The starting design is a 90-residue minibinder modelled against a carboxymuconolactone decarboxylase from Alphaproteobacteria. All structures and binding effects described here are computed, and none has been measured.

Target sequence: MHLNTPRITALTDAALTPEQRQALAPVTAPNRPVLNIFRTFAHAPEALTRFLSWGNYILRGNSLAPREREIVILRTGYLCRSGYEWTQHVEIVRRGGMGDAEIAAIKTGAEAPGWSAADAALIRACDDLHERQFVSEPVWAALKAHFSERQCMDVVFTVGQYTQVSMMLNTFGVQLDEGQKLDPDLDARG

Starting binder sequence: SNEEELEELRSQLEEVVNNLLEKGEIDEDDADKYRNGFERLADTGDEEIQFELKKIGNEFKLEDVDSLEDLEDFFDELIDEFPEIFGKEV

Predicted complex (target, then binder):
């Protein structure tokens, strides 16, 4: 669900308290505006600080390879119906060379043709976690056949993080950043 | 050494930023954004990130940068390479 207007507005620079400005510093860059998600989360600056620390682990410390990590993020965002999360991460994977057919296959799921057994296991784990909050025994066995124990843990951490991110984006009505367009399949408005 | 090369780049960036401040081409808020942006890459503790920072800094010949446009181009390249560190990735 993508709300037409925010429930929690993205803070402007003029509205920031010193505490909020400090919490946003790690995501403030020259030449670029701060993303709407962070300007929204800055209403809770202590939470934003810890969110950024944990988010950095998920994006930079993850034991999954970047492609595998992004498959999990994209599948999770699609299942959670978060057009914002999907849009952000499609841009990332396209810069990494992922083609339109593979991106569409993430929407289709594990039954799409062309997935390796390892990739299909990742997607099935996302589906299990989304539907059941538990990875079924056959899917867990498939993950362990292809991934280390640490990598299997990181699948669950990644799904959990982007499930929370998706719930927040949808519920708070975080609007897309300038120049972005929603995927038509994730354009349900409220 | 890695630490010596990073310190050299840090010094080069500080010189560029201070020169642009003195010329009035940027204000202190802008200068802080450039300094903080550099330090996020330099202080990560991730050797791969530090390697890429040094590579890009050398390719841009940071010691020769004397215009705001060149400094902006340098940071555009860094931001494109490391969007998650600059908060352009969630």
């Amino acid at each position: 669900m993508h709300l037409n207007t925010p429930r929690i507005t993205a803070l402007t620079d003029a509205a920031l308290t010193p505490e909020q400005r400090q919490a946003l510093a790690p995501v403030t860059a020259p030449n670029r505006p701060v993303l709407n998600i962070f300007r929204t989360f800055a209403h809770a600056p202590e939470a934003l600080t810890r969110f950024l620390s944990w988010g950095n682990y998920i994006l930079r410390g993850n034991s999954l390879a970047p492609r595998e990590r992004e498959i999990v993020i994209l599948r999770t965002g699609y299942l959670c119906r978060s057009g914002y999360e999907w849009t952000q991460h499609v841009e990332i994977v396209r810069r990494g060379g992922m083609g339109d057919a593979e991106i569409a296959a993430i929407k289709t799921g594990a039954e799409a043709p062309g997935w390796s057994a390892a990739d299909a296991a990742l997607i099935r784990a996302c589906d299990d976690l989304h539907e059941r909050q538990f990875v079924s025994e056959p899917v867990w066995a498939a993950l362990k056949a292809h991934f280390s124990e640490r990598q299997c843990m990181d699948v669950v951490f990644t799904v959990g993080q982007y499930t929370q991110v998706s719930m927040m984006l949808n519920t708070f009505g975080v609007q897309l950043d300038e120049g972005q367009k929603l995927d038509p399949d994730l354009d349900a408005r409220g | 050494s890695n630490e010596e090369e990073l310190e050299e780049l840090r010094s080069q960036l500080e010189e560029v930023v201070n020169n642009l401040l003195e010329k009035g081409e940027i204000d202190e808020d802008d200068a802080d954004k450039y300094r903080n942006g550099f330090e996020r890459l330099a202080d990560t503790g991730d050797e791969e990130i530090q390697f890429e920072l040094k590579k890009i800094g050398n390719e841009f010949k940071l010691e020769d940068v004397d215009s705001l446009e060149d400094l902006e181009d340098f940071f555009d390249e860094l931001i494109d390479e490391f969007p998650e560190i600059f908060g352009k990735e969630v």

The binder's helices 2 and 4 sit against a target loop running from P26 to R32. Helix 2 contributes K33, Y34 and R40, and helix 4 contributes E72, F75, D76, I79 and D80. The binder's tail, a loop that includes E84, F86, K88, E89 and V90, continues along the target toward R60, I92 and Y162. Each mutant is made from, and compared with, the best design so far, called the baseline. Mutated positions always belong to the binder.

Q: What happens when helix 4 takes D to S at position 76 and D to Q at position 80?

A: The predicted effect is strongly negative. In the baseline, both aspartates form salt bridges with the target's R32, while D76 hydrogen-bonds to target N31 and the backbone of D80 to target R95. The mutant has no reliable placement. Removing both negative charges beside an arginine may be the cause, but the mutations cannot be judged separately.

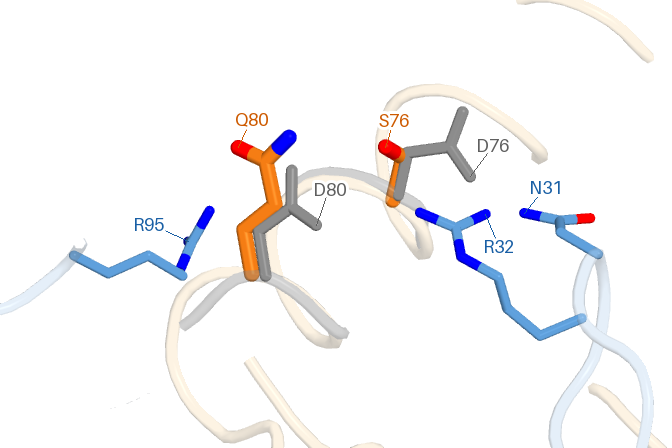
D to S at 76 and D to Q at 80, laid onto the baseline pose near target N31, R32 and R95, with old side chains gray, new ones orange and target residues blue. Each close-up shows one of several predicted models, with close polar atoms joined by dashes; only those that persist from model to model count as bonds in the text.

Q: How does F to E at position 75, in the same helix, fare?

A: Computed binding goes down sharply. F75 rests against the target's P30, and with glutamate the model cannot settle on a binding mode. An aromatic ring suits proline's nonpolar surface, whereas a carboxylate there would probably give up water without gaining a partner.

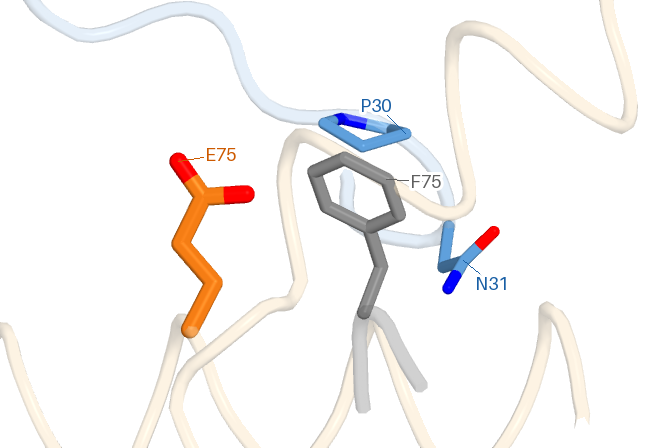
F to E at 75, laid onto the baseline pose beside target P30 and N31.

Q: What about R to Y at position 40, in helix 2, with E to S at position 72, in helix 4?

A: This pair is expected to hurt badly, leaving no trustworthy pose. R40 donates hydrogen bonds to the target backbone at P26 and T28, which tyrosine's lone hydroxyl is unlikely to reproduce. E72 lies against target N31, but its hydrogen bond uses its own backbone, which serine retains. That makes the arginine the likelier loss, though this is only an inference.

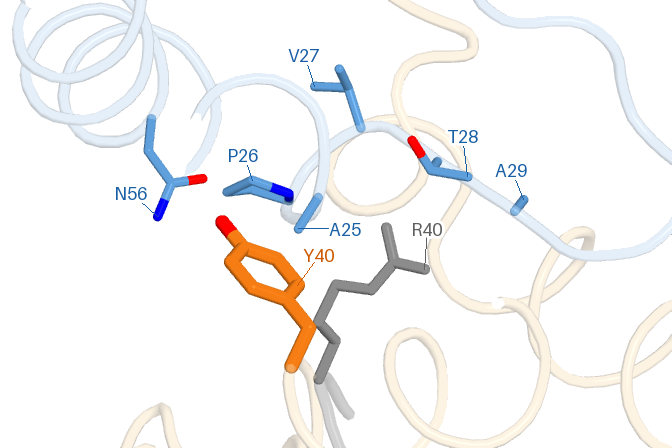
R to Y at 40, near the target stretch from A25 to A29.

Q: In the tail, what does E to Q at position 84 do?

A: Computed binding stays about the same, so the baseline stands. E84 forms a salt bridge with the target's R60. Glutamine gives that up but still touches R60 and also reaches target L59. The charge appears dispensable, or the added contact makes up for it.

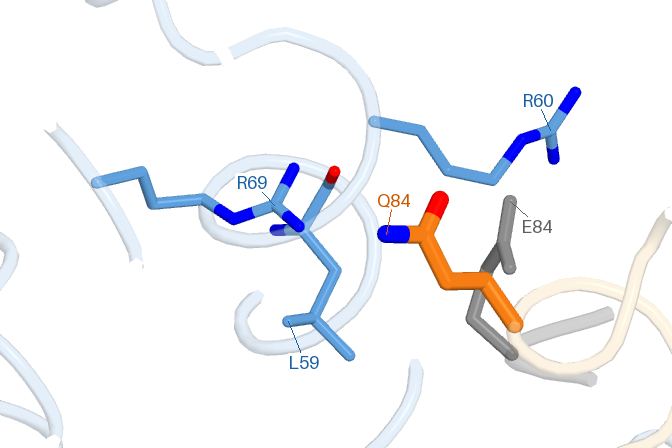
E to Q at 84, with target L59, R60 and R69.

Q: Suppose the tail takes E to T at position 84 and E to R at position 89?

A: The combination is predicted to destabilize the complex severely. Originally E84 pairs with target R60 and E89 leans on target I92, but the mutant's position is too uncertain for its contacts to be read. Since neutralizing 84 is tolerated, charge loss there is a poor explanation. Threonine's short, branched shape or a new positive charge near the target's arginines could be responsible.

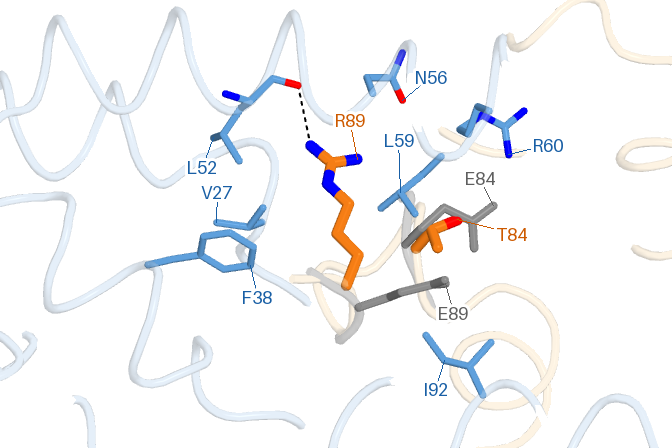
E to T at 84 and E to R at 89, near target L59, R60 and I92.

Q: And E to Y at position 89, by itself?

A: The predicted effect is positive, and this mutant becomes the baseline. Where glutamate touches the target's I92, tyrosine spreads across target Q88, E91 and I92 and hydrogen-bonds to E91. A broad ring with a polar tip plausibly suits this partly nonpolar, partly acidic helix face. Other contacts shift too: binder E84 gains a salt bridge with target R69, while binder D76 loses its bridge with target R32.

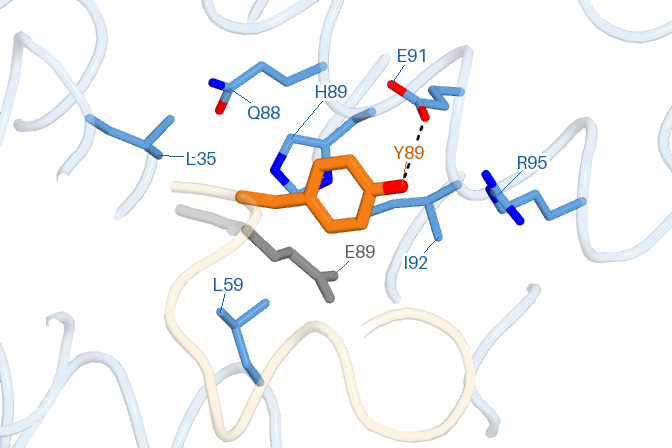
E to Y at 89, beside target Q88, E91 and I92.

Q: With Y89 in place, what comes of E to F at position 84 and K to R at position 88?

A: Computed binding goes up, and both mutations are carried forward. F84 trades the salt bridge with target R69 for packing against target L59, R60, R69 and I92. Arginines have long hydrocarbon stems, so this patch can accommodate a ring. R88, like the lysine, lies against the like-charged target R32, and it picks up a hydrogen bond to the backbone of target P33. Either mutation, or both, could supply the gain.

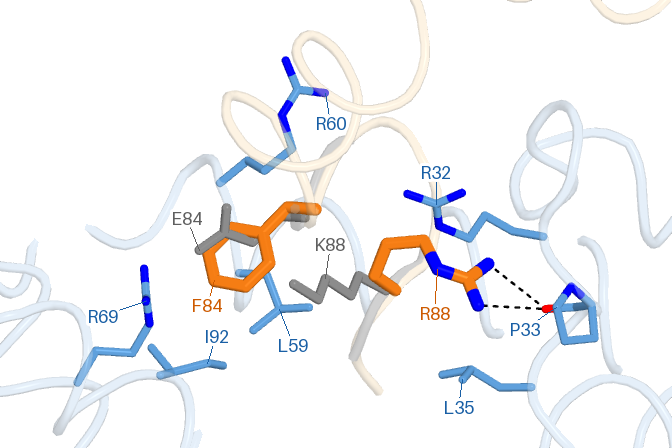
E to F at 84 and K to R at 88, with target R32, P33, L59, R60, R69 and I92.

Q: Back in helix 2, what is the effect of K to L at position 33?

A: The prediction is essentially unchanged, and the baseline keeps K33. Both side chains rest on the target's T28 and P30. Lysine probably serves here through its hydrocarbon stem, which leucine can replace.

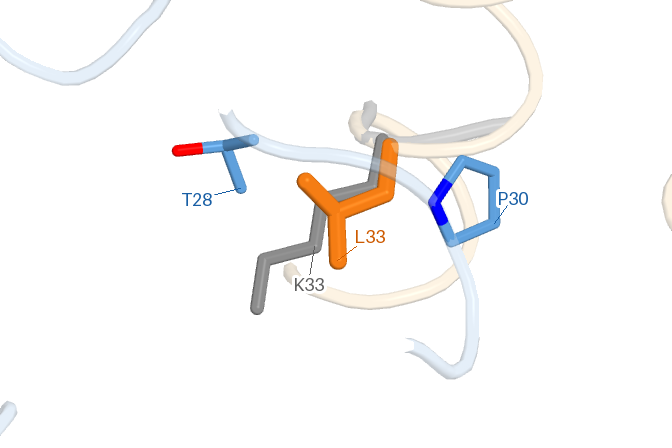
K to L at 33, against target T28 and P30.

Q: Where does I to F at position 79, in helix 4, lead?

A: It is expected to hurt. Phenylalanine meets the same target residues as isoleucine, A29 and R32, but its neighbours change. Binder F86 loses touch with target P30, and binder R88 leaves target R32 for E91 and R95. The larger ring may crowd the place where helix and tail meet the target loop.

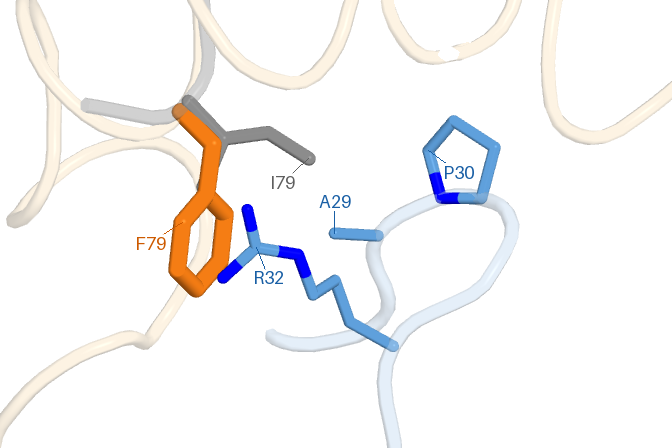
I to F at 79, with target A29, P30 and R32.

Q: What if helix 4 takes E to K at position 72 and D to N at position 76?

A: These mutations are predicted to stabilize the complex, and both join the baseline. K72 keeps the packing against target N31 and adds a hydrogen bond to it from the binder backbone. N76 exchanges the salt bridge with target R32 for a hydrogen bond to N31. Better engagement of N31 may outweigh the lost charge pair, although neither mutation is tested alone.

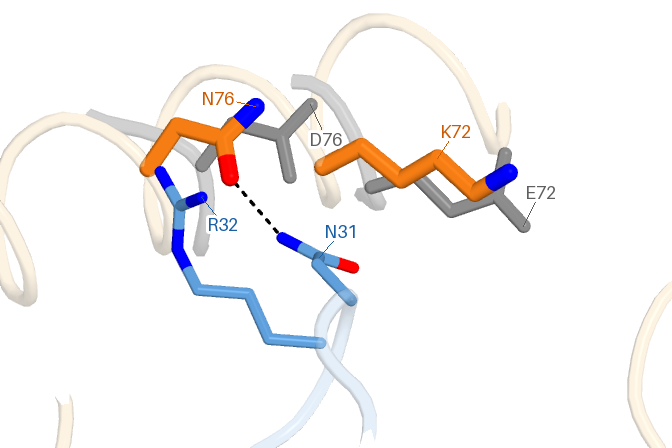
E to K at 72 and D to N at 76, beside target N31 and R32.

Q: How does the tail respond to R to I at position 88?

A: Computed binding goes down. In the current baseline, R88 lies against target R32 and forms a salt bridge with target E91, despite the nearby positive charges of R32 and R95. Isoleucine retains only the R32 contact, and binder Y89 loses its hydrogen bond to E91. A branched, nonpolar side chain seems poorly matched to these charged surroundings.

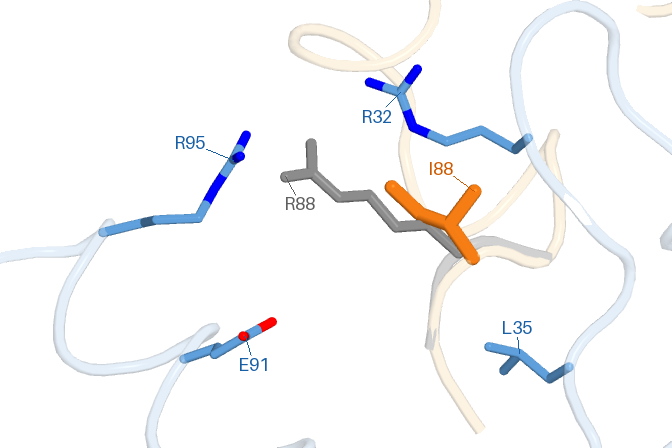
R to I at 88, with target R32, E91 and R95.

Q: What follows from K to E at position 33, in helix 2, with F to M at position 86, in the tail?

A: The predicted effect is heavily negative, and no dependable binding mode emerges. In the baseline, K33 covers target T28 and P30, and F86 sits on target A29. A carboxylate and a flexible methionine may cover this loop less well, but the blame cannot be divided.

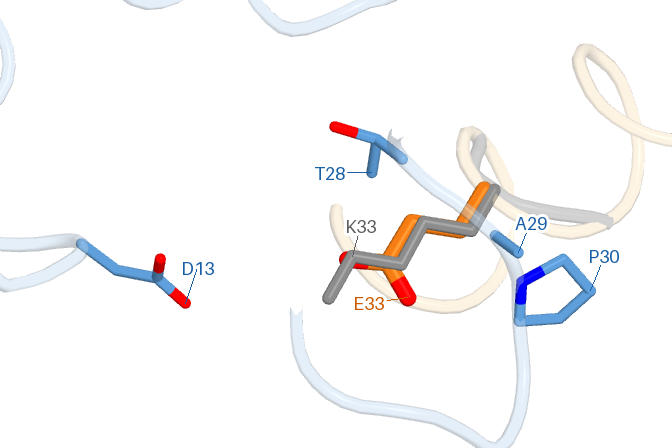
K to E at 33, laid onto the baseline pose near target D13, T28 and P30.

Q: What about R to Q at position 88?

A: The predicted effect is roughly neutral, so R88 stays. Glutamine keeps the contact with target R32 and sheds both the E91 salt bridge and the nearby repulsion, which may offset each other. Unlike the isoleucine mutant, this one preserves the hydrogen bond from binder Y89 to target E91.

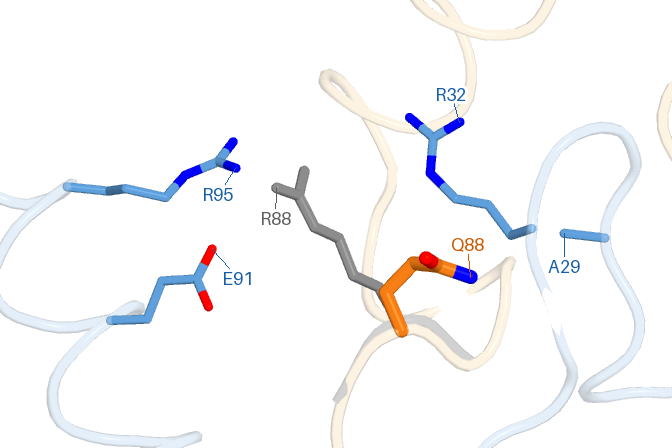
R to Q at 88, with target R32, E91 and R95.

Q: And R to H at position 88?

A: Histidine is expected to hurt. It only grazes the target's R32, L35, Q88 and R95, and binder Y89 again loses its bond to target E91. Across these substitutions, the outcome follows that neighbouring hydrogen bond more closely than the charge at 88. A flexible, polar side chain may help the tail sit so that the bond can form.

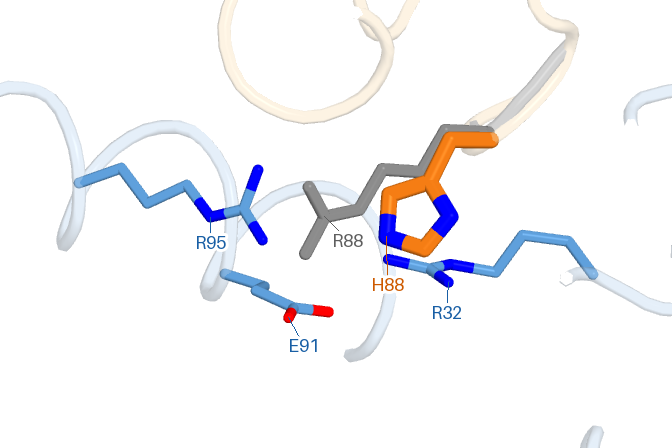
R to H at 88, with target R32, E91 and R95.

Q: How do K to H at position 33 and F to A at position 86 fare together?

A: Computed binding falls steeply, and the binder cannot be placed with confidence. Alanine removes the ring that lies on target A29, while histidine replaces the flexible stem over target T28 and P30. Both mutants that replace F86 do badly, suggesting that its ring matters, but both also change position 33.

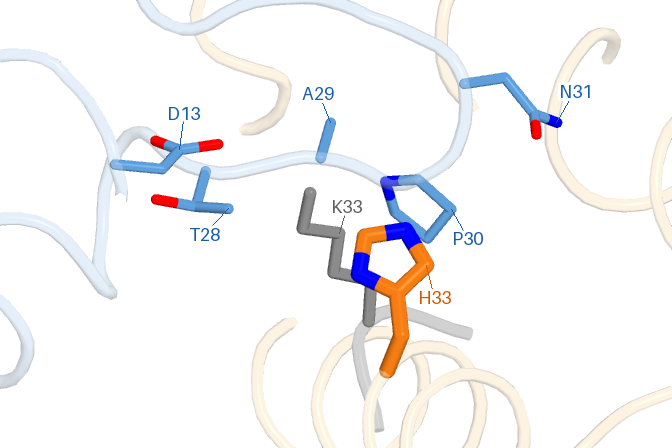
K to H at 33, near target T28, A29 and P30.

Q: What happens with N to Y at position 76, in helix 4, and I to W at position 85, in the tail?

A: The pair is predicted to destabilize the complex greatly. Y76 still touches target N31 but loses asparagine's hydrogen bond to it. W85 leans on target R60, as isoleucine does, so its bulk brings no new partner. The lost bond and poor fit of larger rings are possible causes, though the contacts do not fully explain so large a drop.

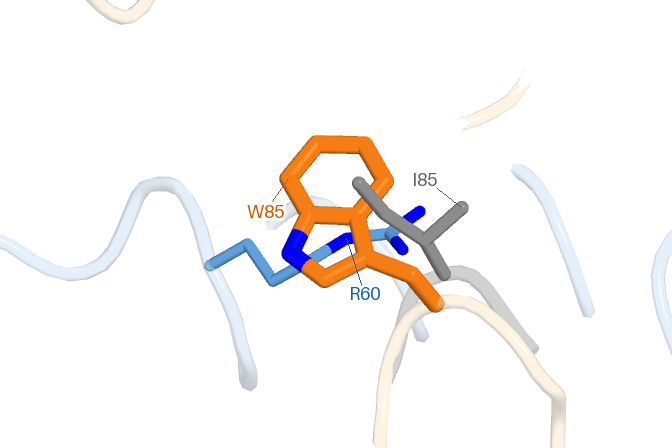
I to W at 85, beside target R60.

Q: What is the result of I to L at position 79, in helix 4, with G to P at position 87, in the tail?

A: The predicted effect is strongly negative. L79 keeps the contact with target R32 and adds P30. G87 skims target V27, L35 and F38, whereas proline just brushes R32. Meanwhile binder F84 pulls away from target L59, R69 and I92, a loss that new polar contacts elsewhere apparently cannot repay. Proline may forbid a tail shape that glycine allows, although leucine could also contribute.

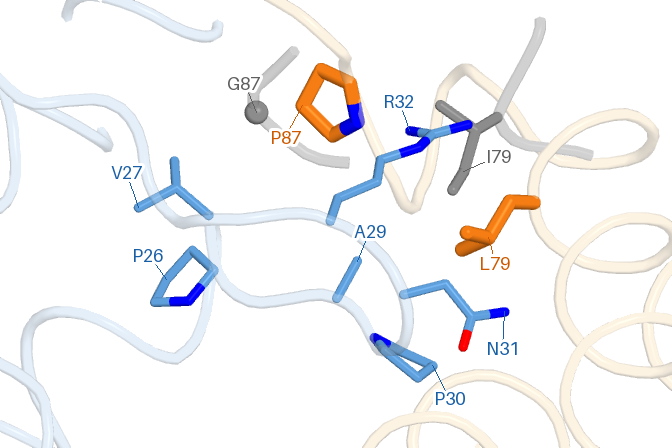
I to L at 79 and G to P at 87, along the target loop from P26 to R32.

The best design overall carries E to K at position 72, D to N at position 76, E to F at position 84, K to R at position 88 and E to Y at position 89. Its predicted binding is far better than that of the starting design, and its interface is modelled with confidence.

Final binder sequence: SNEEELEELRSQLEEVVNNLLEKGEIDEDDADKYRNGFERLADTGDEEIQFELKKIGNEFKLEDVDSLEDLKDFFNELIDEFPFIFGRYV

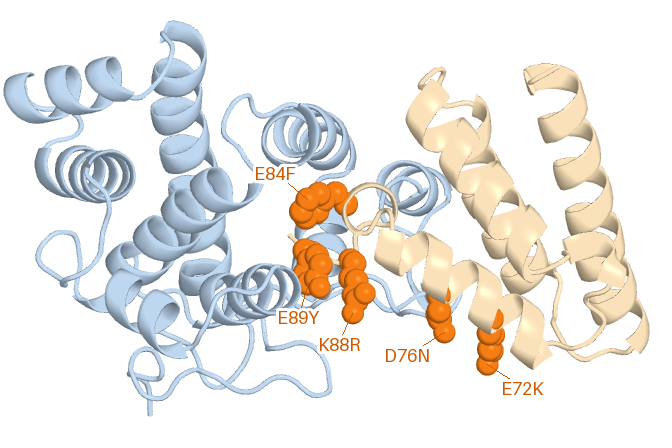
The whole final complex, with the target pale blue, the binder pale orange and side chains that differ from the start shown as orange spheres.

Along the target's P26 to R32 loop, the predictions favor nonpolar cover combined with well-placed hydrogen bonds. Binder position 75 prefers a ring to an acid against P30, position 79 prefers isoleucine to phenylalanine, and position 33 accepts lysine or leucine. Binder Y34, K72 and N76 hydrogen-bond to target N31. R40, which bonds to the loop's backbone, and F86 on target A29 look worth keeping, though neither is changed alone.

In the tail, the predictions favor aromatic side chains: tyrosine at 89 against target Q88, E91 and I92, and, with less direct evidence, phenylalanine at 84 against target L59, R60, R69 and I92. Position 88 does best with a flexible, polar residue such as arginine or glutamine, while V90, never varied, nestles against target I37, F38 and V165. The choices to avoid are glutamate at 75, phenylalanine at 79, and isoleucine or histidine at 88. Paired mutants also counsel caution over proline at 87, large rings at 76 and 85, threonine at 84 with arginine at 89, and removing the acids at 76 and 80 together.